# Edits to a minibinder against a flavodoxin-like domain-containing protein

The target was a flavodoxin-like domain-containing protein from Acetobacteraceae.

Target sequence: MRTLVVYYSRTGTTERIARMLAAEFGADMERIRCPGCGPGGRGLLRTILIALGLIEPPISSAAYDPATYDLVLVGTPVWAWSAAAPVRLWLRREARNLPEYAIFATAGGSSFRRAFAAIETLAGKPPRATLGLSAEAICSGRDHLATLRFSEALRPAHQRLFA

Starting binder sequence: SGGDVEELMEEAIELIKKILKVNNKKANKLVKKFMKRADKIIKASKNGKKKKALKAKDDLIDYLEDKEDNDKDEKVRYVLEAMELLIIFLF

Predicted starting complex, target first:
């Protein structure tokens, strides 16, 4: 099963989960880059304006064609209780080429439903599975089992580790 | 420092209110409550109390989400979203 992990990460939390999933699936990885959206005071106001939809995020051109994969894993931090603006823009550009997909999200809080709904709306079809990980869950080590269960739900039945 | 973070948050919120042309008592009261609750995160972080800081952060984000879910004024919702983003980006 050819898998692509496409994600945005501002501070590395979402990227860490993306690396775990890429290892599980032997997946190619594409990081959505957003110049000017990084940590640091110079980017703070700009990133807030992008997240509020008041300016469009500058994102790099895609290096991988999602249509050549069997499964795409879409990774996002939660911003304003929704998917991060760079991920939303990537989906607007690539939804027509998006095969079966699943979502993983990281949040400072514990609410993921609106972020998952935003991605589903842009994708135009339901995801195969969703994974939401709060900062608290990651800090306490609960992300490992949750990530494993998410991966098992996505694997073909003959490759599953659990009965 | 904690003082610098508080000042940065206040300046960012006031600029966003200006851009959105939000000038009402409800938004101003929300800003005051936000700053008080954000101070709990700052104090817990300064004292090395990581679990307390994460809980205060989660509680504040939940509080802001509840307010945004129950408010029909789009401009007030943008201010609430800006507050959540400040917490996410600074802590």
């Amino acid at each position: 099963m050819r898998t692509l992990v496409v994600y945005y990460s501002r501070t590395g939390t979402t990227e860490r989960i993306a690396r775990m999933l890429a290892a599980e699936f032997g997946a190619d990885m594409e990081r959505i880059r957003c110049p000017g959206c990084g940590p640091g005071g110079r980017g703070l106001l700009r990133t807030i304006l992008i997240a509020l939809g008041l300016i469009e995020p500058p994102i790099s051109s895609a290096a991988y064609d999602p249509a050549t994969y069997d499964l795409v894993l879409v990774g996002t931090p939660v911003w304003a209780w929704s998917a991060a603006a760079p991920v939303r823009l990537w989906l607007r550009r690539e939804a027509r080429n998006l095969p079966e997909y699943a979502i993983f999200a990281t949040a400072g809080g514990s609410s993921f439903r609106r972020a998952f709904a935003a991605i589903e709306t842009l994708a135009g079809k339901p995801p195969r599975a969703t994974l939401g990980l709060s900062a608290e869950a990651i800090c306490s080590g609960r992300d490992h089992l949750a990530t494993l269960r998410f991966s098992e739900a996505l694997r073909p039945a003959h490759q599953r580790l659990f009965a | 420092s904690g003082g610098d973070v508080e000042e940065l948050m206040e300046e960012a919120i006031e600029l966003i209110k200006k851009i959105l042309k939000v000038n009402n008592k409800k938004a101003n009261k929300l800003v005051k409550k936000f700053m008080k609750r954000a101070d709990k995160i700052i104090k817990a972080s300064k004292n090395g109390k990581k679990k307390k800081a994460l809980k205060a952060k989660d509680d504040l984000i939940d509080y802001l989400e509840d307010k945004e879910d129950n408010d029909k004024d789009e401009k007030v919702r943008y201010v609430l979203e800006a507050m959540e983003l400040l917490i996410i980006f600074l802590f």

All structures and outcomes below were computed predictions, and none was confirmed by experiment.

## Phenylalanine in place of Asp69, glycine in place of Ala82

With Phe69 and Gly82, predicted binding was far weaker than for the starting design, the initial reference. Asp69 had formed a salt bridge with target Arg114, whereas Phe69 only grazed target Arg113. Gly82 lost alanine's light contact with target Ile48. Either the missing charge or glycine's tendency to loosen helices could have been responsible.

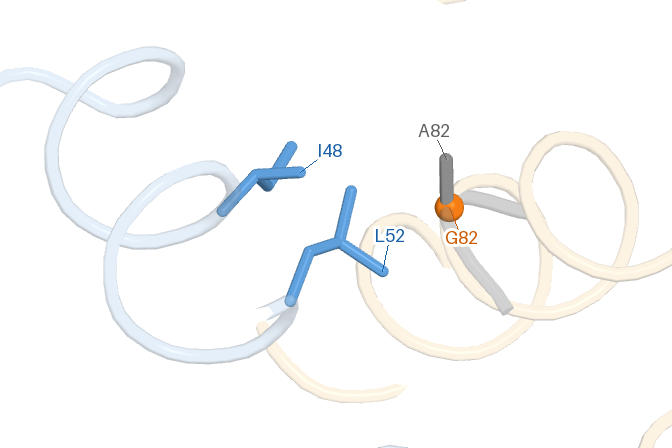
Glycine in place of Ala82 near target Ile48 and Leu52, with the old side chain gray, the new residue orange and target residues blue. Only one of the repeated predictions is pictured each time, with dashes for its possible hydrogen bonds; the text follows the consensus of the predictions, so the two can differ.

## Phenylalanine in place of Leu64, isoleucine in place of Ala82

The candidate with Phe64 and Ile82 was predicted to be a worse binder than the reference. Phe64 lay against target Trp81, as leucine had, and Ile82 made fuller contact with target Leu52. Elsewhere, binder Asp62 gained a hydrogen bond while Lys57 left target Gly108. These contacts did not clearly explain the decline.

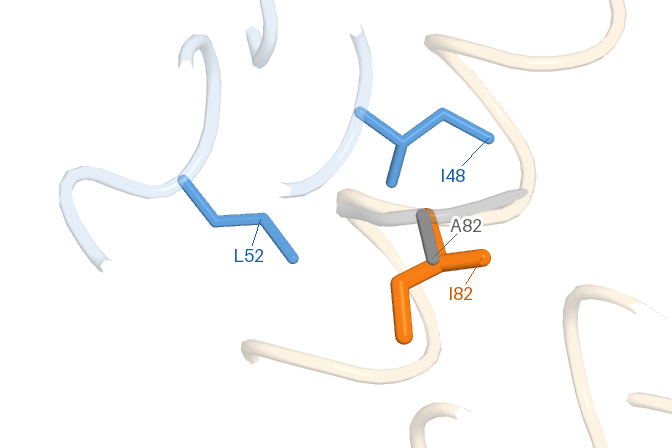
Isoleucine in place of Ala82, beside target Ile48 and Leu52.

## Threonine in place of Glu65, glycine in place of Ala82

Introducing Thr65 and Gly82 sharply lowered predicted affinity, and the binder could not be placed reliably. Glu65 had rested on target Trp81 and hydrogen-bonded to target Ser111. Threonine may have been too short for both roles, although its effect was inseparable from that of the glycine.

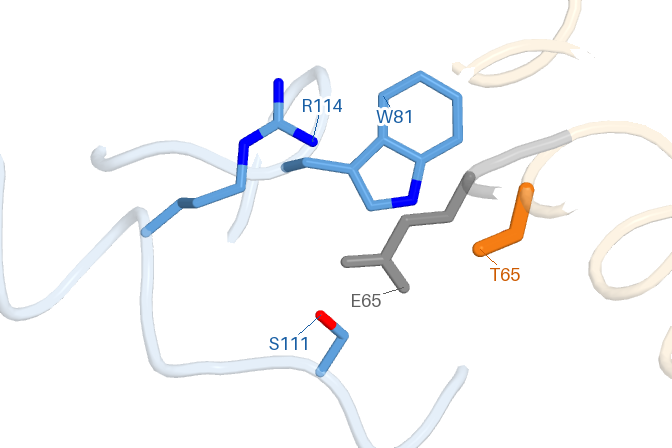
Threonine in place of Glu65, with target Trp81, Ser111 and Arg114.

## Tyrosine in place of Leu8, phenylalanine in place of Glu84

Tyr8 with Phe84 was likely a large setback, and the modelled binding arrangement became uncertain. Leu8 had met target Leu44, while Glu84 had contacted target Trp81 and hydrogen-bonded to the backbone of target Ala80. Two bulky rings may have crowded these sites.

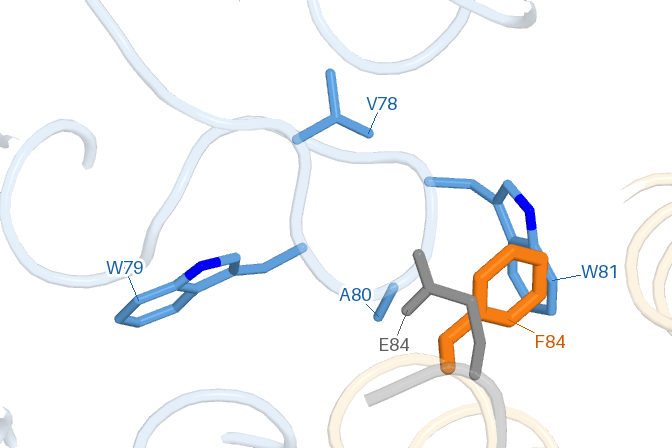
Phenylalanine in place of Glu84, overlaid on the reference pose, with target Val78, Trp79, Ala80 and Trp81.

## Asparagine in place of Ile61, phenylalanine in place of Glu81

Against the reference, Asn61 with Phe81 gave weaker computed binding. Ile61 had covered target Trp81, Gly108 and Gly109, but the polar asparagine held no lasting contact. Phe81 kept glutamate's contacts with target Ala80 and Trp81 and added Leu52. Losing the isoleucine's nonpolar surface plausibly outweighed that addition.

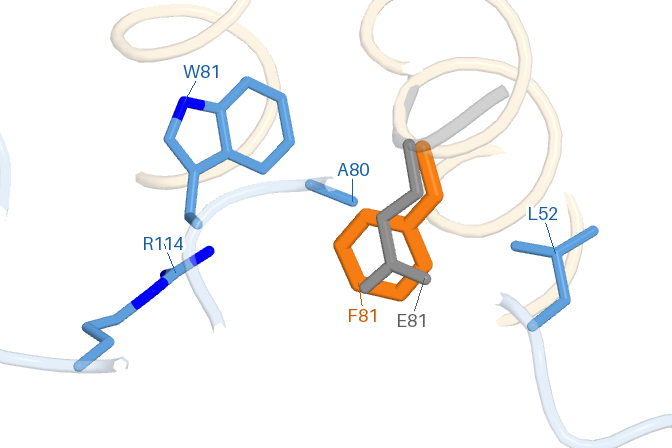
Phenylalanine in place of Glu81, with target Leu52, Ala80, Trp81 and Arg114.

## Glycine in place of Ala82, methionine in place of Leu86

The candidate with Gly82 and Met86 was modelled as a far worse binder than the reference, with no dependable placement. Leu86 had leaned on target Ile48, which Ala82 had brushed. Every candidate containing Gly82 fared very poorly, suggesting that glycine unsettled the binder's fourth helix, though it was never tested alone.

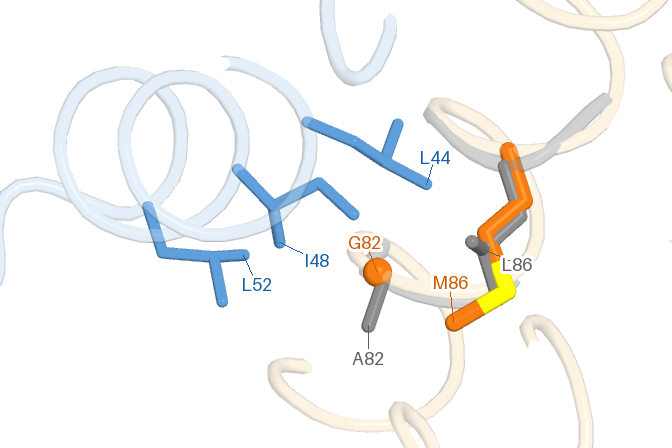
Methionine in place of Leu86 and glycine in place of Ala82, overlaid on the reference pose, with target Leu44, Ile48 and Leu52.

## Lysine in place of Glu81

Introducing Lys81 raised predicted affinity, and this candidate became the reference. From the fourth helix, lysine retained contact with target Ala80 and Trp81 and also reached Leu52. Binder Ile19 and Tyr78 gained contacts with target Leu49 and Leu54, respectively. Lysine's long hydrocarbon stem probably suited this nonpolar patch better than glutamate did. Phenylalanine had also reached target Leu52, but Asn61 may have masked any benefit.

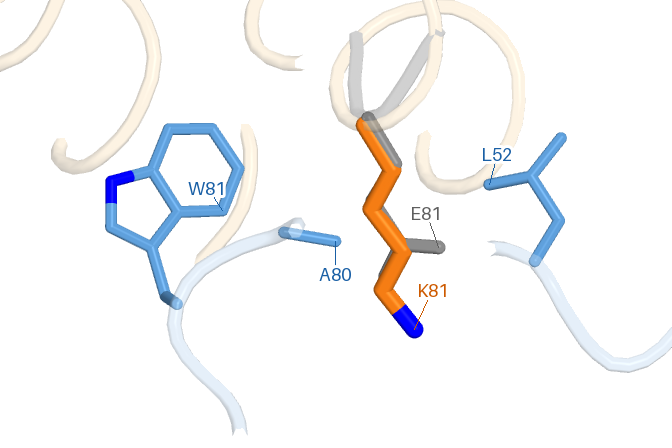
Lysine in place of Glu81, with target Leu52, Ala80 and Trp81.

## Valine in place of Ile16, leucine in place of Lys50

Val16 with Leu50 was likely a wash, and neither was kept. In the first helix, Ile16 had nestled against target Leu45 and Ile48, whereas the smaller valine only skimmed Ile48 and Leu52. Leu50 contacted target Cys139, as lysine had. The pair's somewhat thinner packing appeared tolerable.

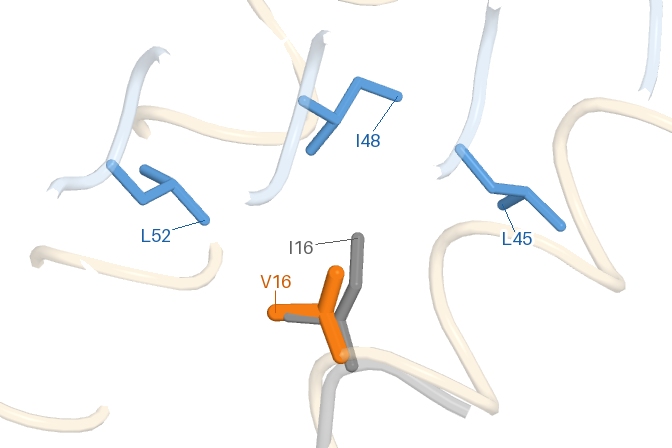
Valine in place of Ile16, with target Leu45, Ile48 and Leu52.

## Glutamine in place of Leu15, serine in place of Glu84

With Gln15 and Ser84, predicted binding was stronger than for the reference, and both were carried forward. Gln15 sat against target Leu45, which leucine had only grazed in the reference. Ser84 stayed on target Trp81 but gave up the hydrogen bond to the target Ala80 backbone, so that bond appeared dispensable. Binder Asp62 took over from Asp58 in hydrogen bonding to target Ser110, while binder Lys81 came near the like charge of target Arg114. The binder may have settled into a better fit overall, but neither edit could be credited alone.

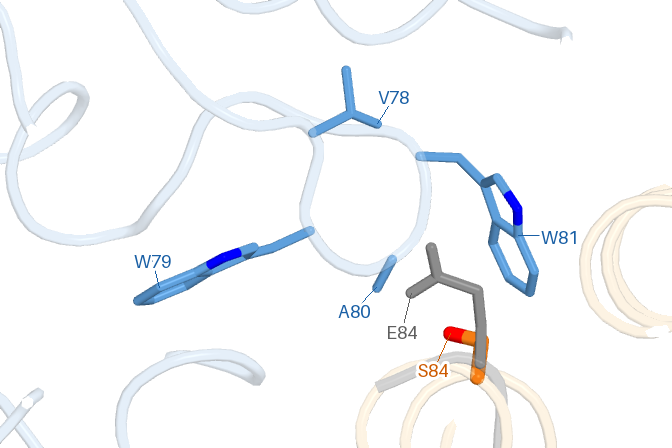
Serine in place of Glu84, with target Val78, Trp79, Ala80 and Trp81.

## Arginine in place of Tyr78, threonine in place of Leu85

The candidate with Arg78 and Thr85 was predicted to bind far worse than the reference. Leu85 had spanned target Ile48, Ala51, Leu52, Trp79 and Ala80, of which threonine reached only the first two. Arg78 retained little of tyrosine's contact with target Leu52, and binder Phe89 lost target Leu44 and Ile48. The more polar pair probably eroded the interface's hydrophobic center.

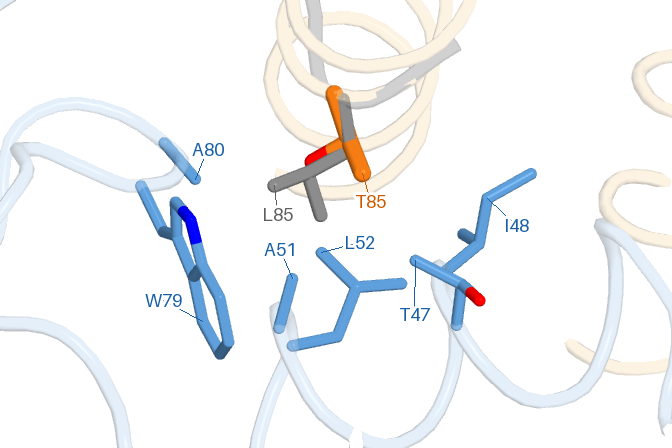
Threonine in place of Leu85, with target Thr47, Ile48, Ala51, Leu52, Trp79 and Ala80.

## Glutamine in place of Ile61, phenylalanine in place of Ala82

Introducing Gln61 and Phe82 greatly lowered computed affinity. Gln61 lost target Gly108 and Gly109 and scarcely reached Trp81. Phe82 engaged target Leu45, Ile48 and Leu52 more fully than alanine had, but binder Ile16 lost the first two. The ring seemingly displaced existing packing, while a polar residue again covered less of the target than Ile61.

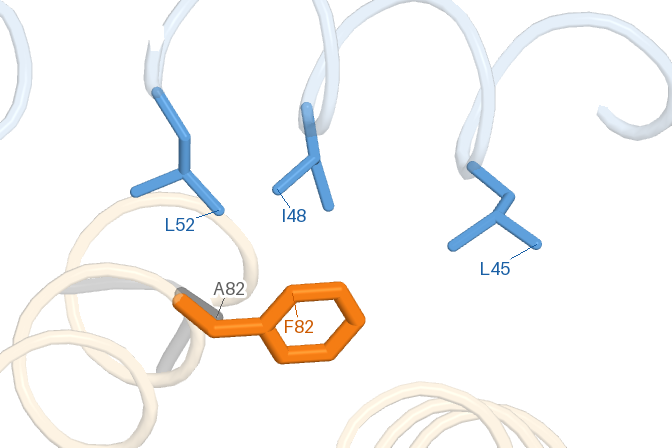
Phenylalanine in place of Ala82, with target Leu45, Ile48 and Leu52.

## Serine in place of Ala12

Ser12 likely made no real difference and was not retained. Alanine had lightly touched target Leu44 and Leu45, and serine brushed only Leu44. This first-helix position apparently contributed too little for an added hydroxyl to matter.

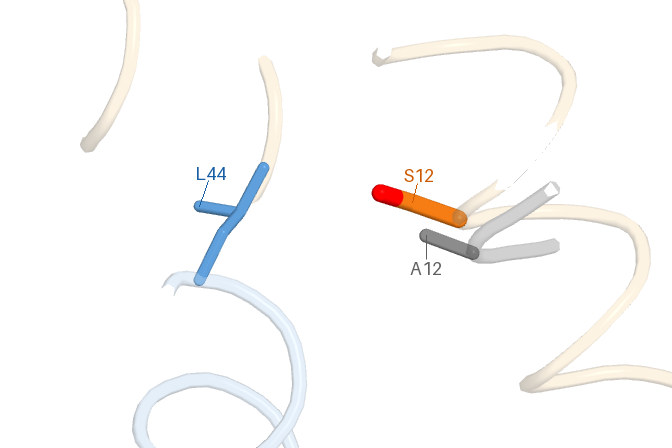
Serine in place of Ala12, beside target Leu44.

## Methionine in place of Leu20, alanine in place of Leu80

Under Met20 and Ala80, predicted affinity moved steeply downward, and no trustworthy arrangement emerged. Leu20 and Leu80 had made only glancing contacts with target Leu54 and Trp81, respectively, which did not explain so large a loss. The leucines may instead have supported the binder's own fold.

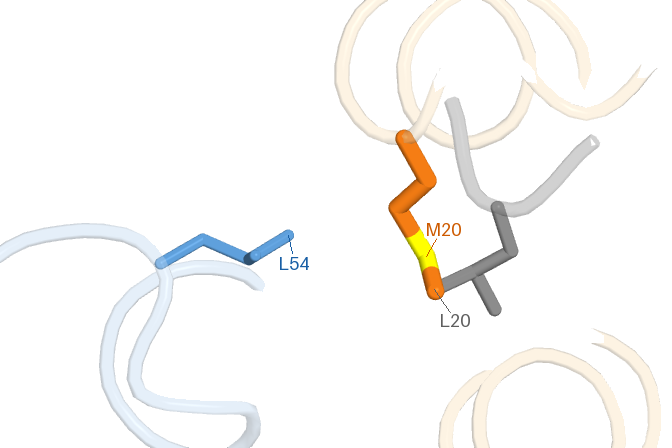
Methionine in place of Leu20, with target Leu54.

## Glutamate in place of Asp69, isoleucine in place of Leu80

Glu69 with Ile80 gave stronger modelled binding than the reference, and both were adopted. Glu69 preserved the salt bridge to target Arg114 and, being one methylene longer, also lay against that residue. Ile80, like leucine, only skimmed target Trp81. The contacts pointed to glutamate's reach, but an internal contribution from isoleucine could not be excluded.

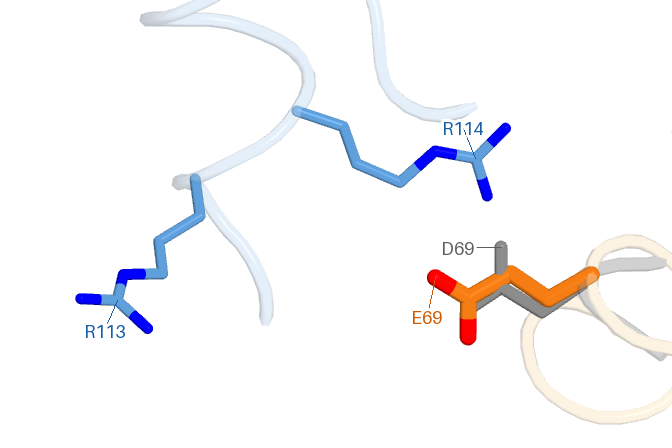
Glutamate in place of Asp69, with target Arg113 and Arg114.

## Tryptophan in place of Tyr63

The Trp63 candidate was predicted to be about as good a binder as the reference and was not kept. Neither ring at this third-helix position made persistent contact with the target, which probably explained the indifference.

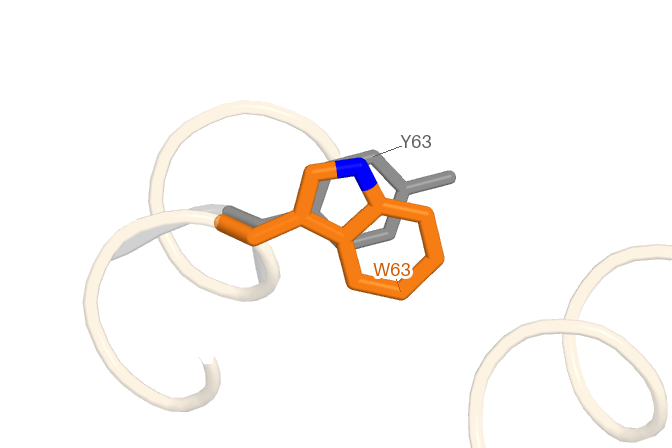
Tryptophan in place of Tyr63, with no target residue near enough to draw.

## Leucine in place of Glu68, alanine in place of Leu86

Introducing Leu68 and Ala86 kept predicted affinity about level, so the reference stood. Leu68 remained on target Trp81 but lost the salt bridge to Arg114, and Ala86 loosened contact with target Leu44 and Ile48. Binder Ile88 also left target Trp79. New contacts from binder Ala12, Asp58 and Ile80 to target Leu44, Gly108 and Trp81, respectively, may have compensated.

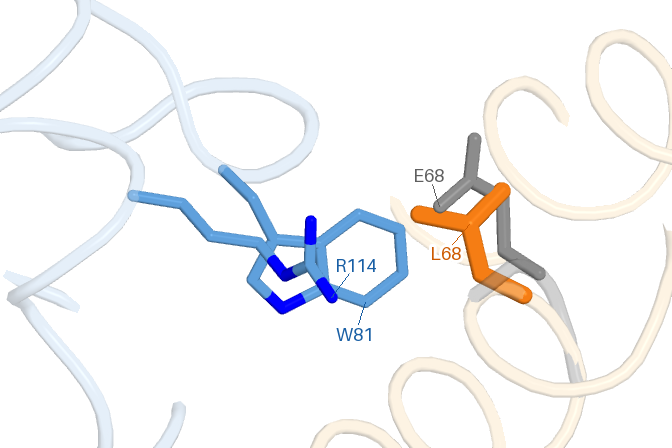
Leucine in place of Glu68, with target Trp81 and Arg114.

## The final design and what the predictions favored

The best design carried glutamine in place of Leu15, glutamate in place of Asp69, isoleucine in place of Leu80, lysine in place of Glu81 and serine in place of Glu84. It was predicted to bind far better than the start, through a confidently modelled interface.

Final binder sequence: SGGDVEELMEEAIEQIKKILKVNNKKANKLVKKFMKRADKIIKASKNGKKKKALKAKDDLIDYLEDKEENDKDEKVRYVIKAMSLLIIFLF

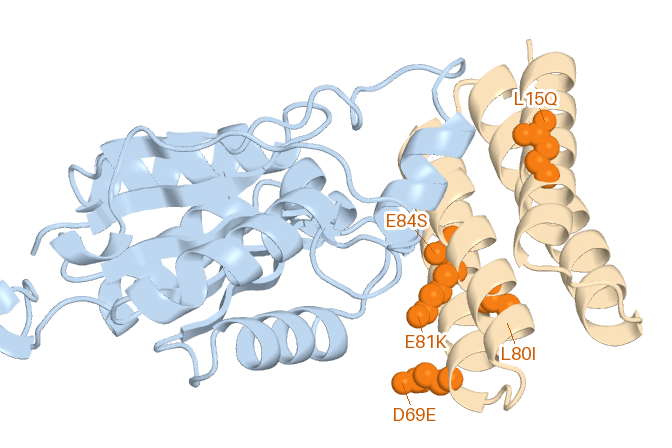
The final complex, with the target pale blue, the binder pale orange and side chains differing from the start as orange spheres.

The predictions favored large hydrophobic side chains on the binder's fourth helix, notably Tyr78, Leu85 and Phe89, which together covered target Leu44, Ile48, Leu52 and Trp79. Phe89 was never edited, so its importance was inferred from contacts. The same helix did best with small residues, Ala82 and Ser84, and with the long Lys81, the only gain isolated to one edit.

On the third helix, the predictions favored nonpolar Ile61 against target Trp81, Gly108 and Gly109, and acidic side chains at positions 62, 65 and 69 facing target Ser110, Ser111 and Arg114. Binder positions 12, 16, 50, 63, 68 and 86 each tolerated a substitution.

The changes to avoid, all inferred from paired edits, were polar residues at binder positions 61 and 85, glycine or bulk at 82, an aromatic ring at 84, a shortened side chain at 80, and loss of the acid at 65 or 69.